A binder to this site has to cover exposed aromatic and aliphatic side chains while accommodating the arginines and carboxylates scattered among them. The target is an archaeal protein containing the N-terminal domain of the transcription regulator TrmB, and the binder is a nanobody (VHH). All structures and outcomes here are computed predictions, with no affinity measurement behind them.

Target sequence: MVSMEQVENDMARELMVSMDVIKVYMLLIRKGMLNAREIADELKIDISKVNDALSNLLRDGACIEINGRYEALNPRFAVTNMYRMLCLRMNREVKRNERIDGIASILEKVYDDARR

Starting nanobody: QVQLQESGGGLVQAGGSLRLSCTASGRTFSTLGMGWFRQAPGKDREFVAAIDWDGHSADNAGSVKGRFTISRDNAKNTVYLQMNSLKPEDTAVYYCAAVENFVAPRAEFYDYWGQGTQVTVSS

Co-folded model of the target and the binder:
């Protein structure tokens, strides 16, 4: 059985992003739409780090901004988008990756449960 | 610039099936995330299904899961929506949509839209 901490660490490693990016994304899939200050307050990190993480997530198509608030995309799409953007930046062929697919599936359940 | 053209709409009895097609031109199809949306009279446009550029990730709105299947044929620059077990509440104009390098179950994410094709399901 794989812990959520392990999944988050694997996600950061496989997508080559900071844990701040992962923490912001995970908060958004659990809590829904939030603004940057709400995110900073919840995670207890500097708003500058939150803005950097949001910039990465927006760039990679993992979240969207609506009127100063941010909403995570479903992990089935968000994790896939982040991986594809990484492959493009690294000039790698975009191929199916079982580890990425597994992460997306686990996080989709968290996302779906939060929207219940 | 991407131009999208839907086809395959029409009148069908409840319980029947239809296959919608959407052909893209103007840019490399294999970089496009594709989606289907629909709008019934007097209602907001709603998400139906979306598929990433190589078909590995696809999802459907809960109201059509198990009945509708999105697929794509990149050699023909075409995305499909197979609609089975149709119900009168599926009656709507169906729109094809596209966006570069992303895919989402939300209309505001898509940059390119087709003109729509009418699907009418009679009881």
């Amino acid at each position: 059985m794989v812990s959520m901490e392990q999944v988050e660490n694997d996600m950061a490693r496989e997508l080559m992003v900071s844990m701040d990016v992962i923490k912001v994304y995970m908060l958004l899939i659990r809590k829904g739409m939030l603004n940057a200050r709400e995110i900073a307050d919840e995670l207890k990190i500097d708003i500058s780090k939150v803005n950097d993480a949001l910039s990465n997530l927006l760039r990679d198509g993992a979240c969207i901004e609506i009127n100063g608030r941010y909403e995570a995309l479903n992990p089935r799409f968000a994790v896939t988008n982040m991986y594809r953007m990484l492959c493009l930046r690294m000039n790698r062929e975009v191929k199916r990756n079982e580890r990425i697919d597994g992460i997306a599936s686990i996080l989709e359940k968290v996302y779906d449960d939060a929207r219940r | 610039q991407v131009q999208l053209q839907e086809s395959g709409g029409g009148l069908v009895q409840a319980g029947g099936s239809l296959r919608l097609s959407c052909t893209a031109s103007g840019r490399t199809f294999s970089t496009l995330g594709m989606g289907w949306f629909r709008q019934a009279p007097g209602k907001d446009r709603e998400f139906v299904a979306a598929i990433d550029w190589d078909g590995h990730s696809a999802d459907n709105a809960g109201s059509v899961k198990g009945r509708f299947t999105i697929s794509r044929d990149n050699a023909k620059n075409t995305v499909y929506l197979q609609m089975n077990s149709l119900k009168p509440e599926d009656t709507a104009v169906y729109y094809c949509a596209a966006v570069e390098n992303f895919v989402a179950p939300r209309a505001e994410f898509y940059d390119y839209w087709g003109q729509g094709t009418q699907v009418t399901v009679s009881s």

Numbering runs sequentially along each chain and follows no antibody convention. Substitutions are always in the binder, and each candidate is compared with the baseline, the best design up to that point.

The first candidate carries N101K in CDR3, where the asparagine only grazes target Asn81, Met85 and Leu88. It ranks higher and becomes the baseline. The lysine packs against Met85, and its backbone hydrogen bonds to target Arg84. Its longer aliphatic stem probably suits the methionine better than a short amide does.

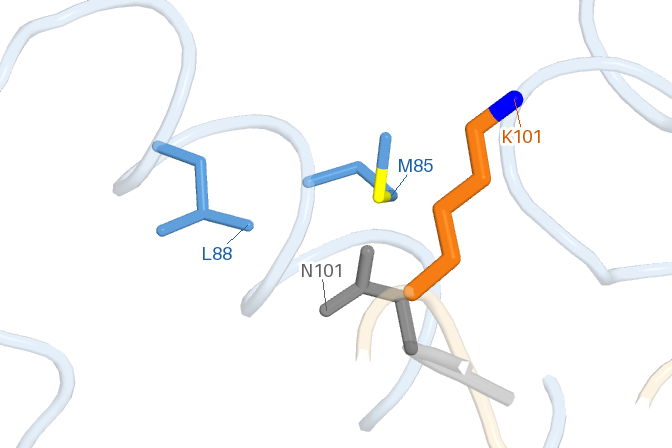
N101K beside target Met85 and Leu88, with the old side chain in gray, the new one in orange and target residues in blue. Dashes in these pictures mark polar contacts in a single prediction; some don't hold up in repeat predictions, and the text doesn't count them.

H56G removes a CDR2 histidine that lies against target Arg96 and Asp101 and hydrogen bonds to the latter. The ranking is essentially unchanged, and the baseline stands. Glycine hardly reaches Arg96, which suggests that the histidine's contacts contribute little.

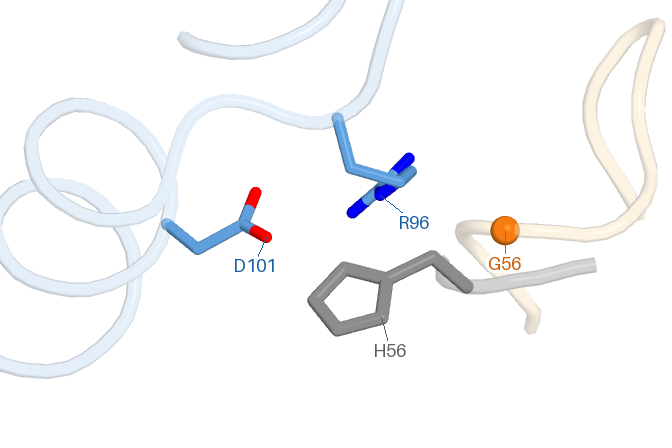
H56G with target Arg96 and Asp101.

The next candidate combines S57T in CDR2 with F102L in CDR3. The serine touches target Arg76 and Phe77 and hydrogen bonds to the Arg76 backbone, while the phenylalanine rests on target Asp60, Gly61 and Asn81. The pair ranks lower and is dropped. No reliable pose emerges, so neither the added branch nor the lost ring can be singled out.

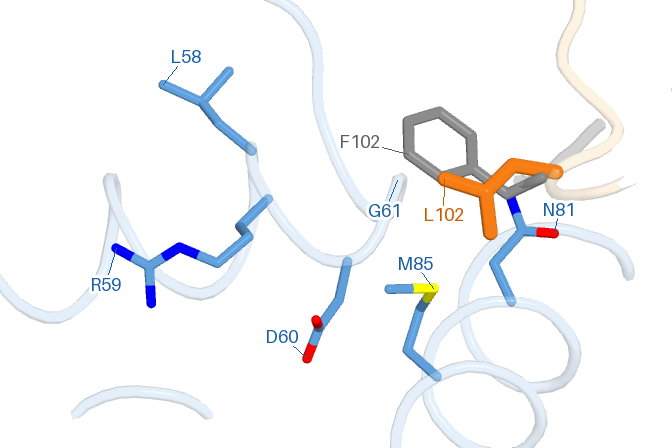
F102L near target Asp60, Gly61, Asn81 and Met85.

L32Y alters a CDR1 leucine that has no consistent contact with the target. This candidate ranks level with the baseline and is not kept. Tyrosine makes no stable contact either, and binder Ser57 loses its hydrogen bond to the target Arg76 backbone at no evident cost.

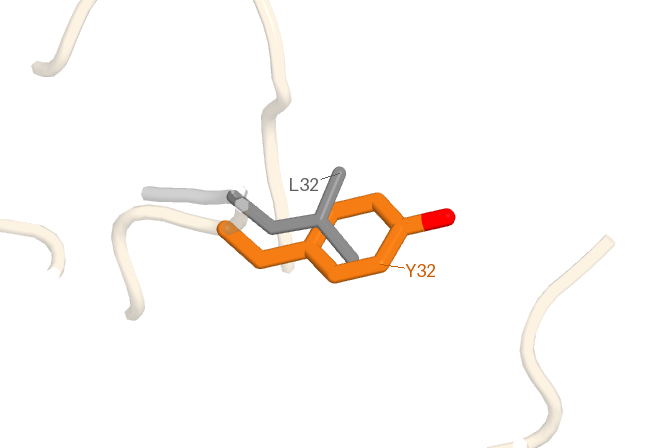
L32Y, with no target residue near enough to draw.

V99A shortens a CDR3 valine that also lacks lasting contact with the target. The ranking holds about steady, so the valine stays. Alanine likewise sits clear of the interface.

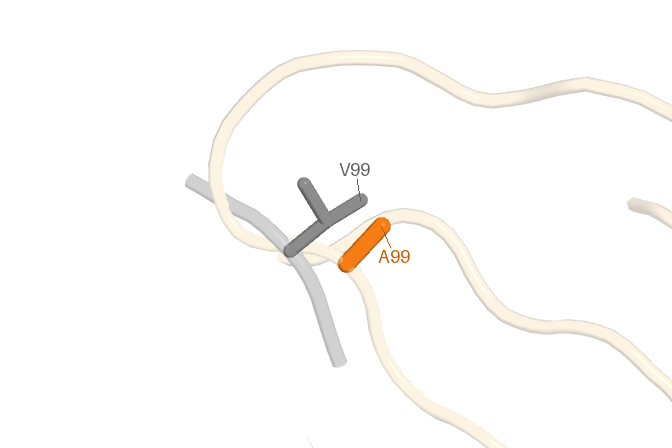
V99A, with no target residue close enough to show.

G33A adds a methyl group in CDR1, at a glycine that does not engage the target. The candidate ranks higher and is adopted. Alanine makes no steady contact, but the interface rearranges. Binder framework residue Phe47 meets target Phe77, and binder Ser57 trades its hydrogen bond to the Arg76 backbone for one to target Thr80. Binder Trp53 leaves target Val94, binder Glu100 loses a backbone hydrogen bond to target Arg84, and binder Asp59 approaches the like-charged target Glu108. The benefit appears indirect, perhaps because alanine restricts the backbone or improves internal packing.

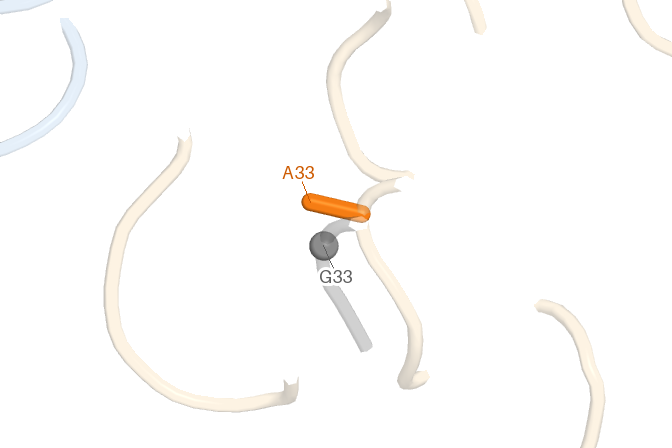
G33A, with no target residue within drawing range.

S57R and F109R together introduce two positive charges. The serine contacts target Arg76 and hydrogen bonds to Thr80, and the CDR3 phenylalanine covers target Ile64. This candidate ranks far lower, yields no dependable pose and is discarded. A bulky cation beside Arg76 and a charge against hydrophobic Ile64 are both plausible causes.

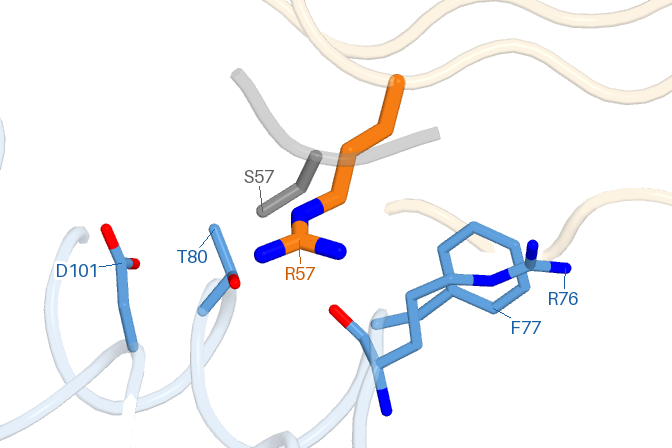
S57R near target Arg76, Phe77, Thr80 and Asp101.

V99A is tested again, now alongside binder Ala33, with the valine still away from the target. This time it ranks higher and joins the baseline. Alanine remains out of contact, while binder Trp53 gains packing on target Thr80. The contacts explain little of the gain, although the two alanines may together alter how the loops settle.

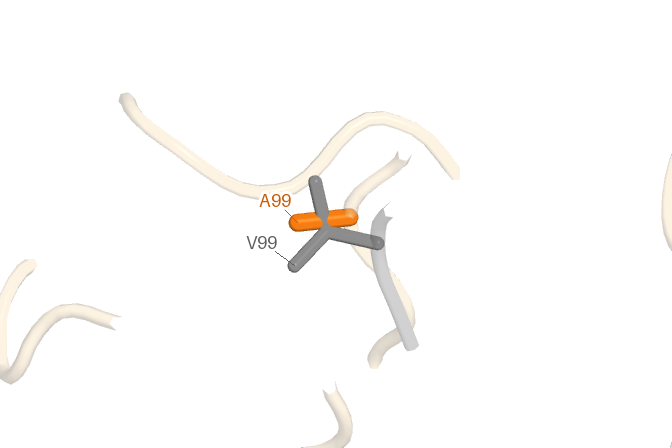
V99A in the Ala33 background, with no target residue close enough to draw.

F102L on its own replaces the ring that now spans target Asp60, Gly61, Asn81 and Met85. It ranks far lower, and phenylalanine is retained. Leucine keeps the other neighbors but loses Asp60. Packing also disappears between binder Ser57 and target Thr80, and between binder Lys101 and Met85. A branched side chain probably cannot cover this surface as a flat ring does.

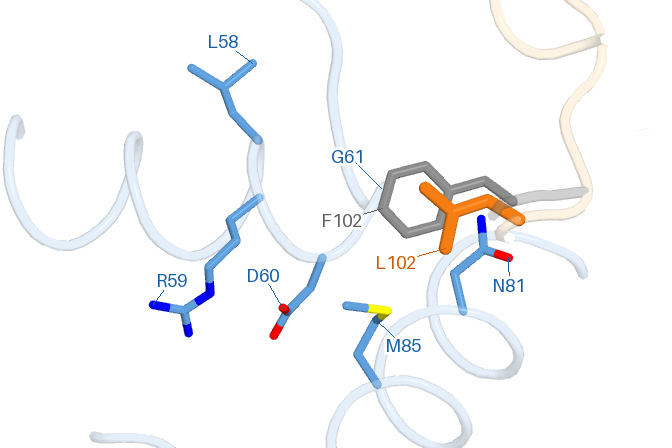
F102L with target Asp60, Gly61, Asn81 and Met85.

F102N puts a small amide in place of the same ring, which lies between target Asp60 and Met85. The candidate ranks lower and is set aside. Asparagine hydrogen bonds to the backbone of target Gly61 and Phe77 and touches Asn81, but gives up Asp60 and Met85. Binder His56 gains a hydrogen bond to target Arg96, while packing on Phe77 and Thr80 thins elsewhere. The new polar contacts seem to compensate only in part.

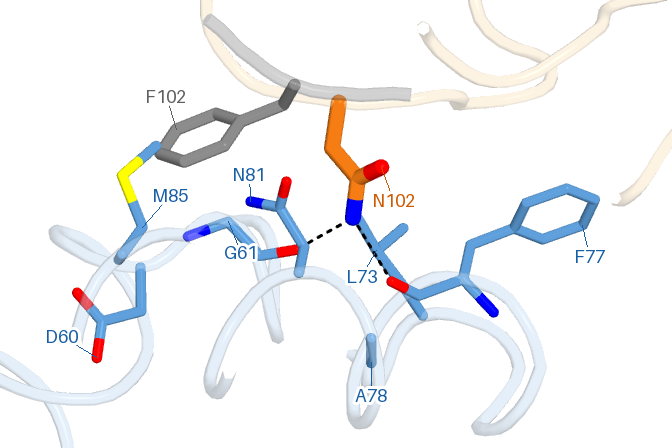
F102N with target Gly61, Phe77, Asn81 and Met85.

F102M offers a long, flexible side chain to the target patch of Asp60, Gly61, Asn81 and Met85 that the ring occupies. The result ranks far below the baseline and is not kept. Methionine reaches all the same residues, yet binder Phe47 loses target Phe77, and binder Asp52 and Ser57 no longer pack on target Thr80. The ring's rigid shape may therefore help position the rest of the binder.

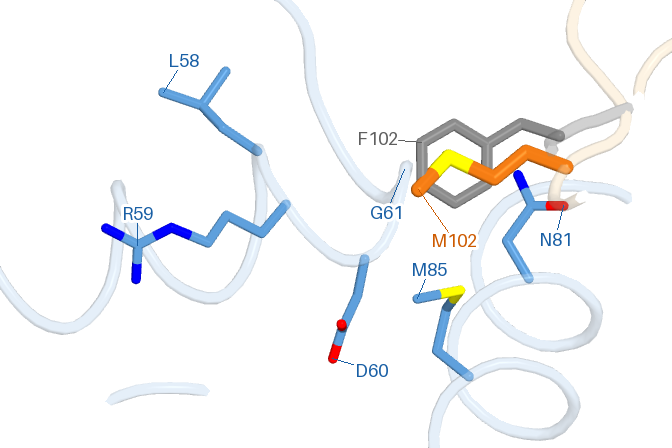
F102M with target Asp60, Gly61, Asn81 and Met85.

A58L enlarges a CDR2 alanine that just brushes target Arg76 and Phe77. It ranks about equally, leaving the baseline in place. Leucine packs on both residues and on target Asn74, but binder Phe47, His56 and Ser57 lose packing on target Phe77, Arg96 and Arg76, respectively. Gains and losses apparently cancel.

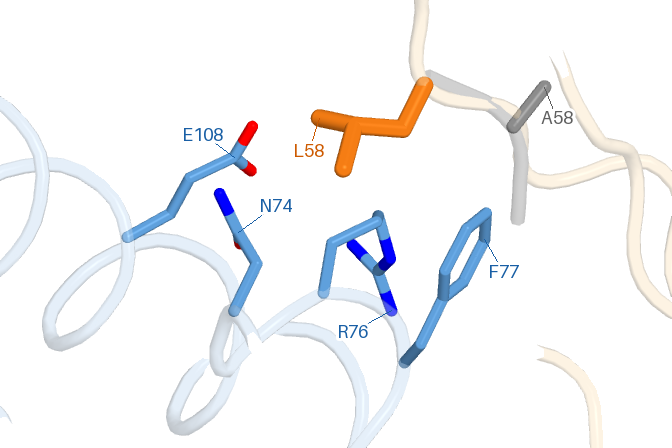
A58L near target Asn74, Arg76 and Phe77, with the old binder laid onto the new pose.

A50V adds bulk to a CDR2 alanine that sits directly on target Phe77. The candidate ranks lower and is dropped. Valine still meets the ring, and hydrogen bonds appear to target Arg76, Arg84 and Arg96. However, binder Phe47, Asp52 and Ser57 lose packing on target Phe77, Thr80 and Arg76, respectively. The branched side chain probably crowds a close fit.

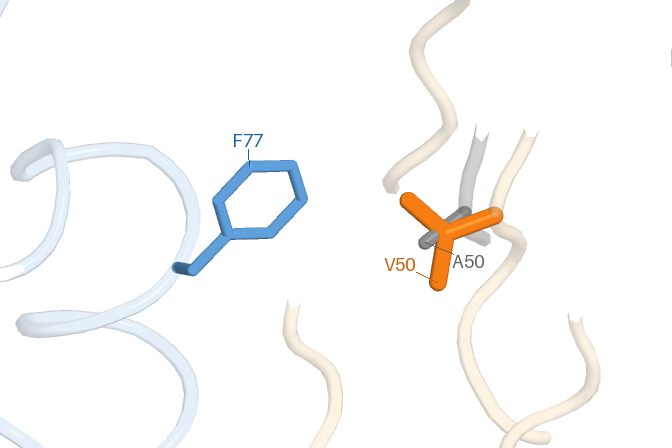
A50V against target Phe77.

H56R is paired with S57A. The histidine rests on target Arg96, and the serine packs on target Arg76 and Thr80, hydrogen bonding to the latter. Together they rank far lower and are discarded. The new arginine forms a salt bridge with target Asp101 but lies near the positive Arg76 and Arg96, and the alanine scarcely reaches Arg76. Contact with target Phe77 passes from binder Asp59 to Ala58. Charge repulsion, the missing hydroxyl or both could account for the drop.

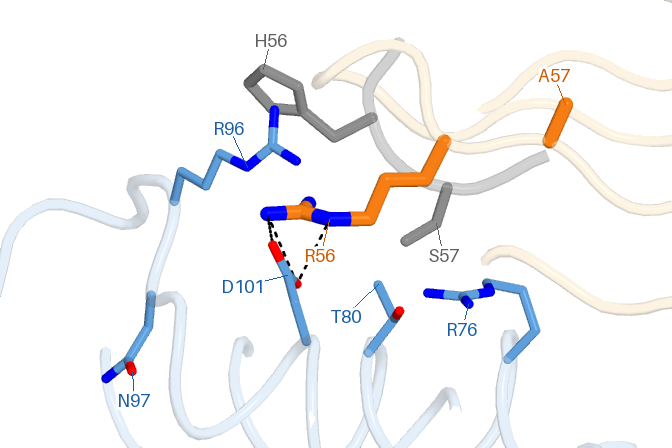
H56R and S57A with target Arg76, Thr80, Arg96 and Asp101.

Another candidate joins D59Y with F102N. The CDR2 aspartate touches target Phe77 near the like-charged Glu108, and the phenylalanine covers its usual patch from target Asp60 to Met85. The combination ranks far lower, so the baseline stays. Tyrosine packs on target Arg76 and Phe77, while asparagine retains only Asn81. Binder Ala50, Asp52 and Ser57 lose packing, despite new hydrogen bonds to target Arg84 and Arg96. Since F102N is unfavorable alone, the tyrosine's share is uncertain, but removing the like charge does not rescue the design.

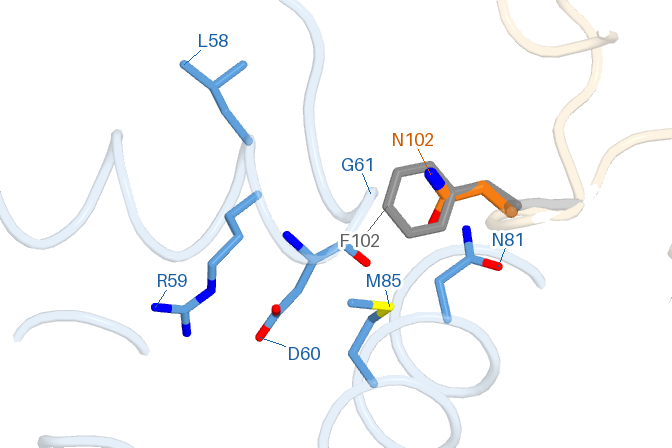
F102N near target Asp60, Gly61, Asn81 and Met85.

W53H and H56W exchange two CDR2 side chains, a tryptophan on target Thr80 and Arg84 and a histidine on target Arg96. This candidate ranks higher and becomes the baseline. The new histidine keeps Arg84, and the new tryptophan extends over target Val94, Lys95 and Arg96, although binder Lys101 loses its packing on target Met85. An indole plausibly suits the valine and the aliphatic stems in this loop, but neither substitution is tested alone.

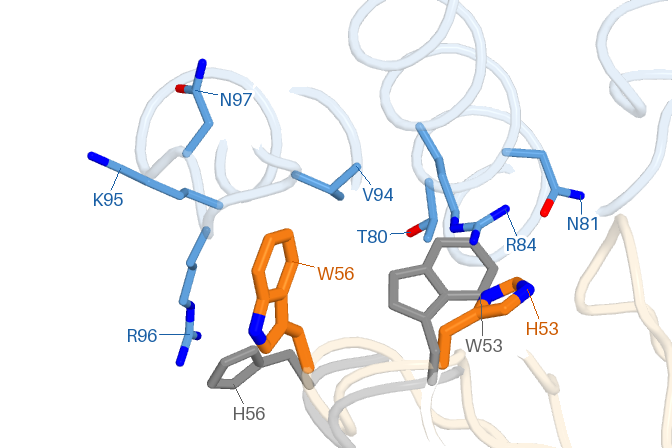
W53H and H56W with target Thr80, Arg84, Val94, Lys95 and Arg96.

F102T places a short, polar side chain where the ring contacts target Asp60, Gly61, Asn81 and Met85. It ranks far lower and is not adopted. Threonine offers only a hydrogen bond to Asn81, and the pose shifts. Binder Asp52 and Asp54 form salt bridges with target Arg84, and Asp52 moves from target Thr80 to Phe77, which binder Phe47 and Ala50 leave. These new interactions apparently cannot replace the aromatic anchor.

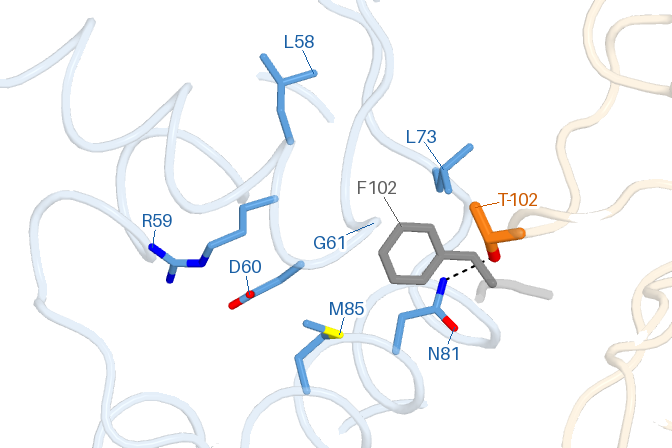
F102T with target Asp60, Gly61, Asn81 and Met85.

The best design overall carries G33A, W53H, H56W, V99A and N101K. It ranks far higher than the starting nanobody, and its interface is predicted with confidence.

Final nanobody: QVQLQESGGGLVQAGGSLRLSCTASGRTFSTLAMGWFRQAPGKDREFVAAIDHDGWSADNAGSVKGRFTISRDNAKNTVYLQMNSLKPEDTAVYYCAAAEKFVAPRAEFYDYWGQGTQVTVSS

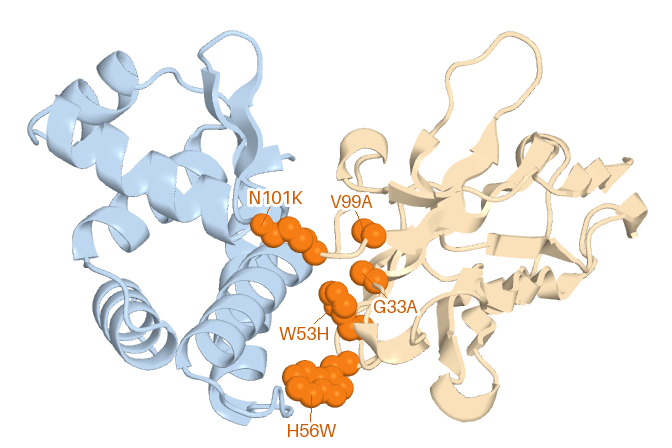
The final complex, with the target in pale blue, the binder in pale orange and the side chains that differ from the start as orange spheres.

The predictions favor a binder that surrounds target Phe77 with Phe47, Ala50, Asp59, Val103 and Pro105, keeping position 50 small. They most clearly favor phenylalanine at binder position 102, over target Asp60, Gly61, Asn81 and Met85, where leucine, methionine, asparagine and threonine all rank lower. In CDR2, the preferred arrangement has the small Ser57 hydrogen bonded to target Thr80, His53 on target Arg84 and Trp56 across the loop from target Val94 to Arg96, although the evidence for these choices comes mainly from paired substitutions. Binder Arg106 and Phe109 cover target Ile64, lysine is preferred to asparagine at binder position 101, and alanines at 33 and 99 appear to help indirectly, the latter only once the former is present. The predictions caution, less firmly, against arginine at binder positions 56, 57 and 109, and more generally against gaining hydrogen bonds or salt bridges at the expense of close packing on target Phe77 and Thr80.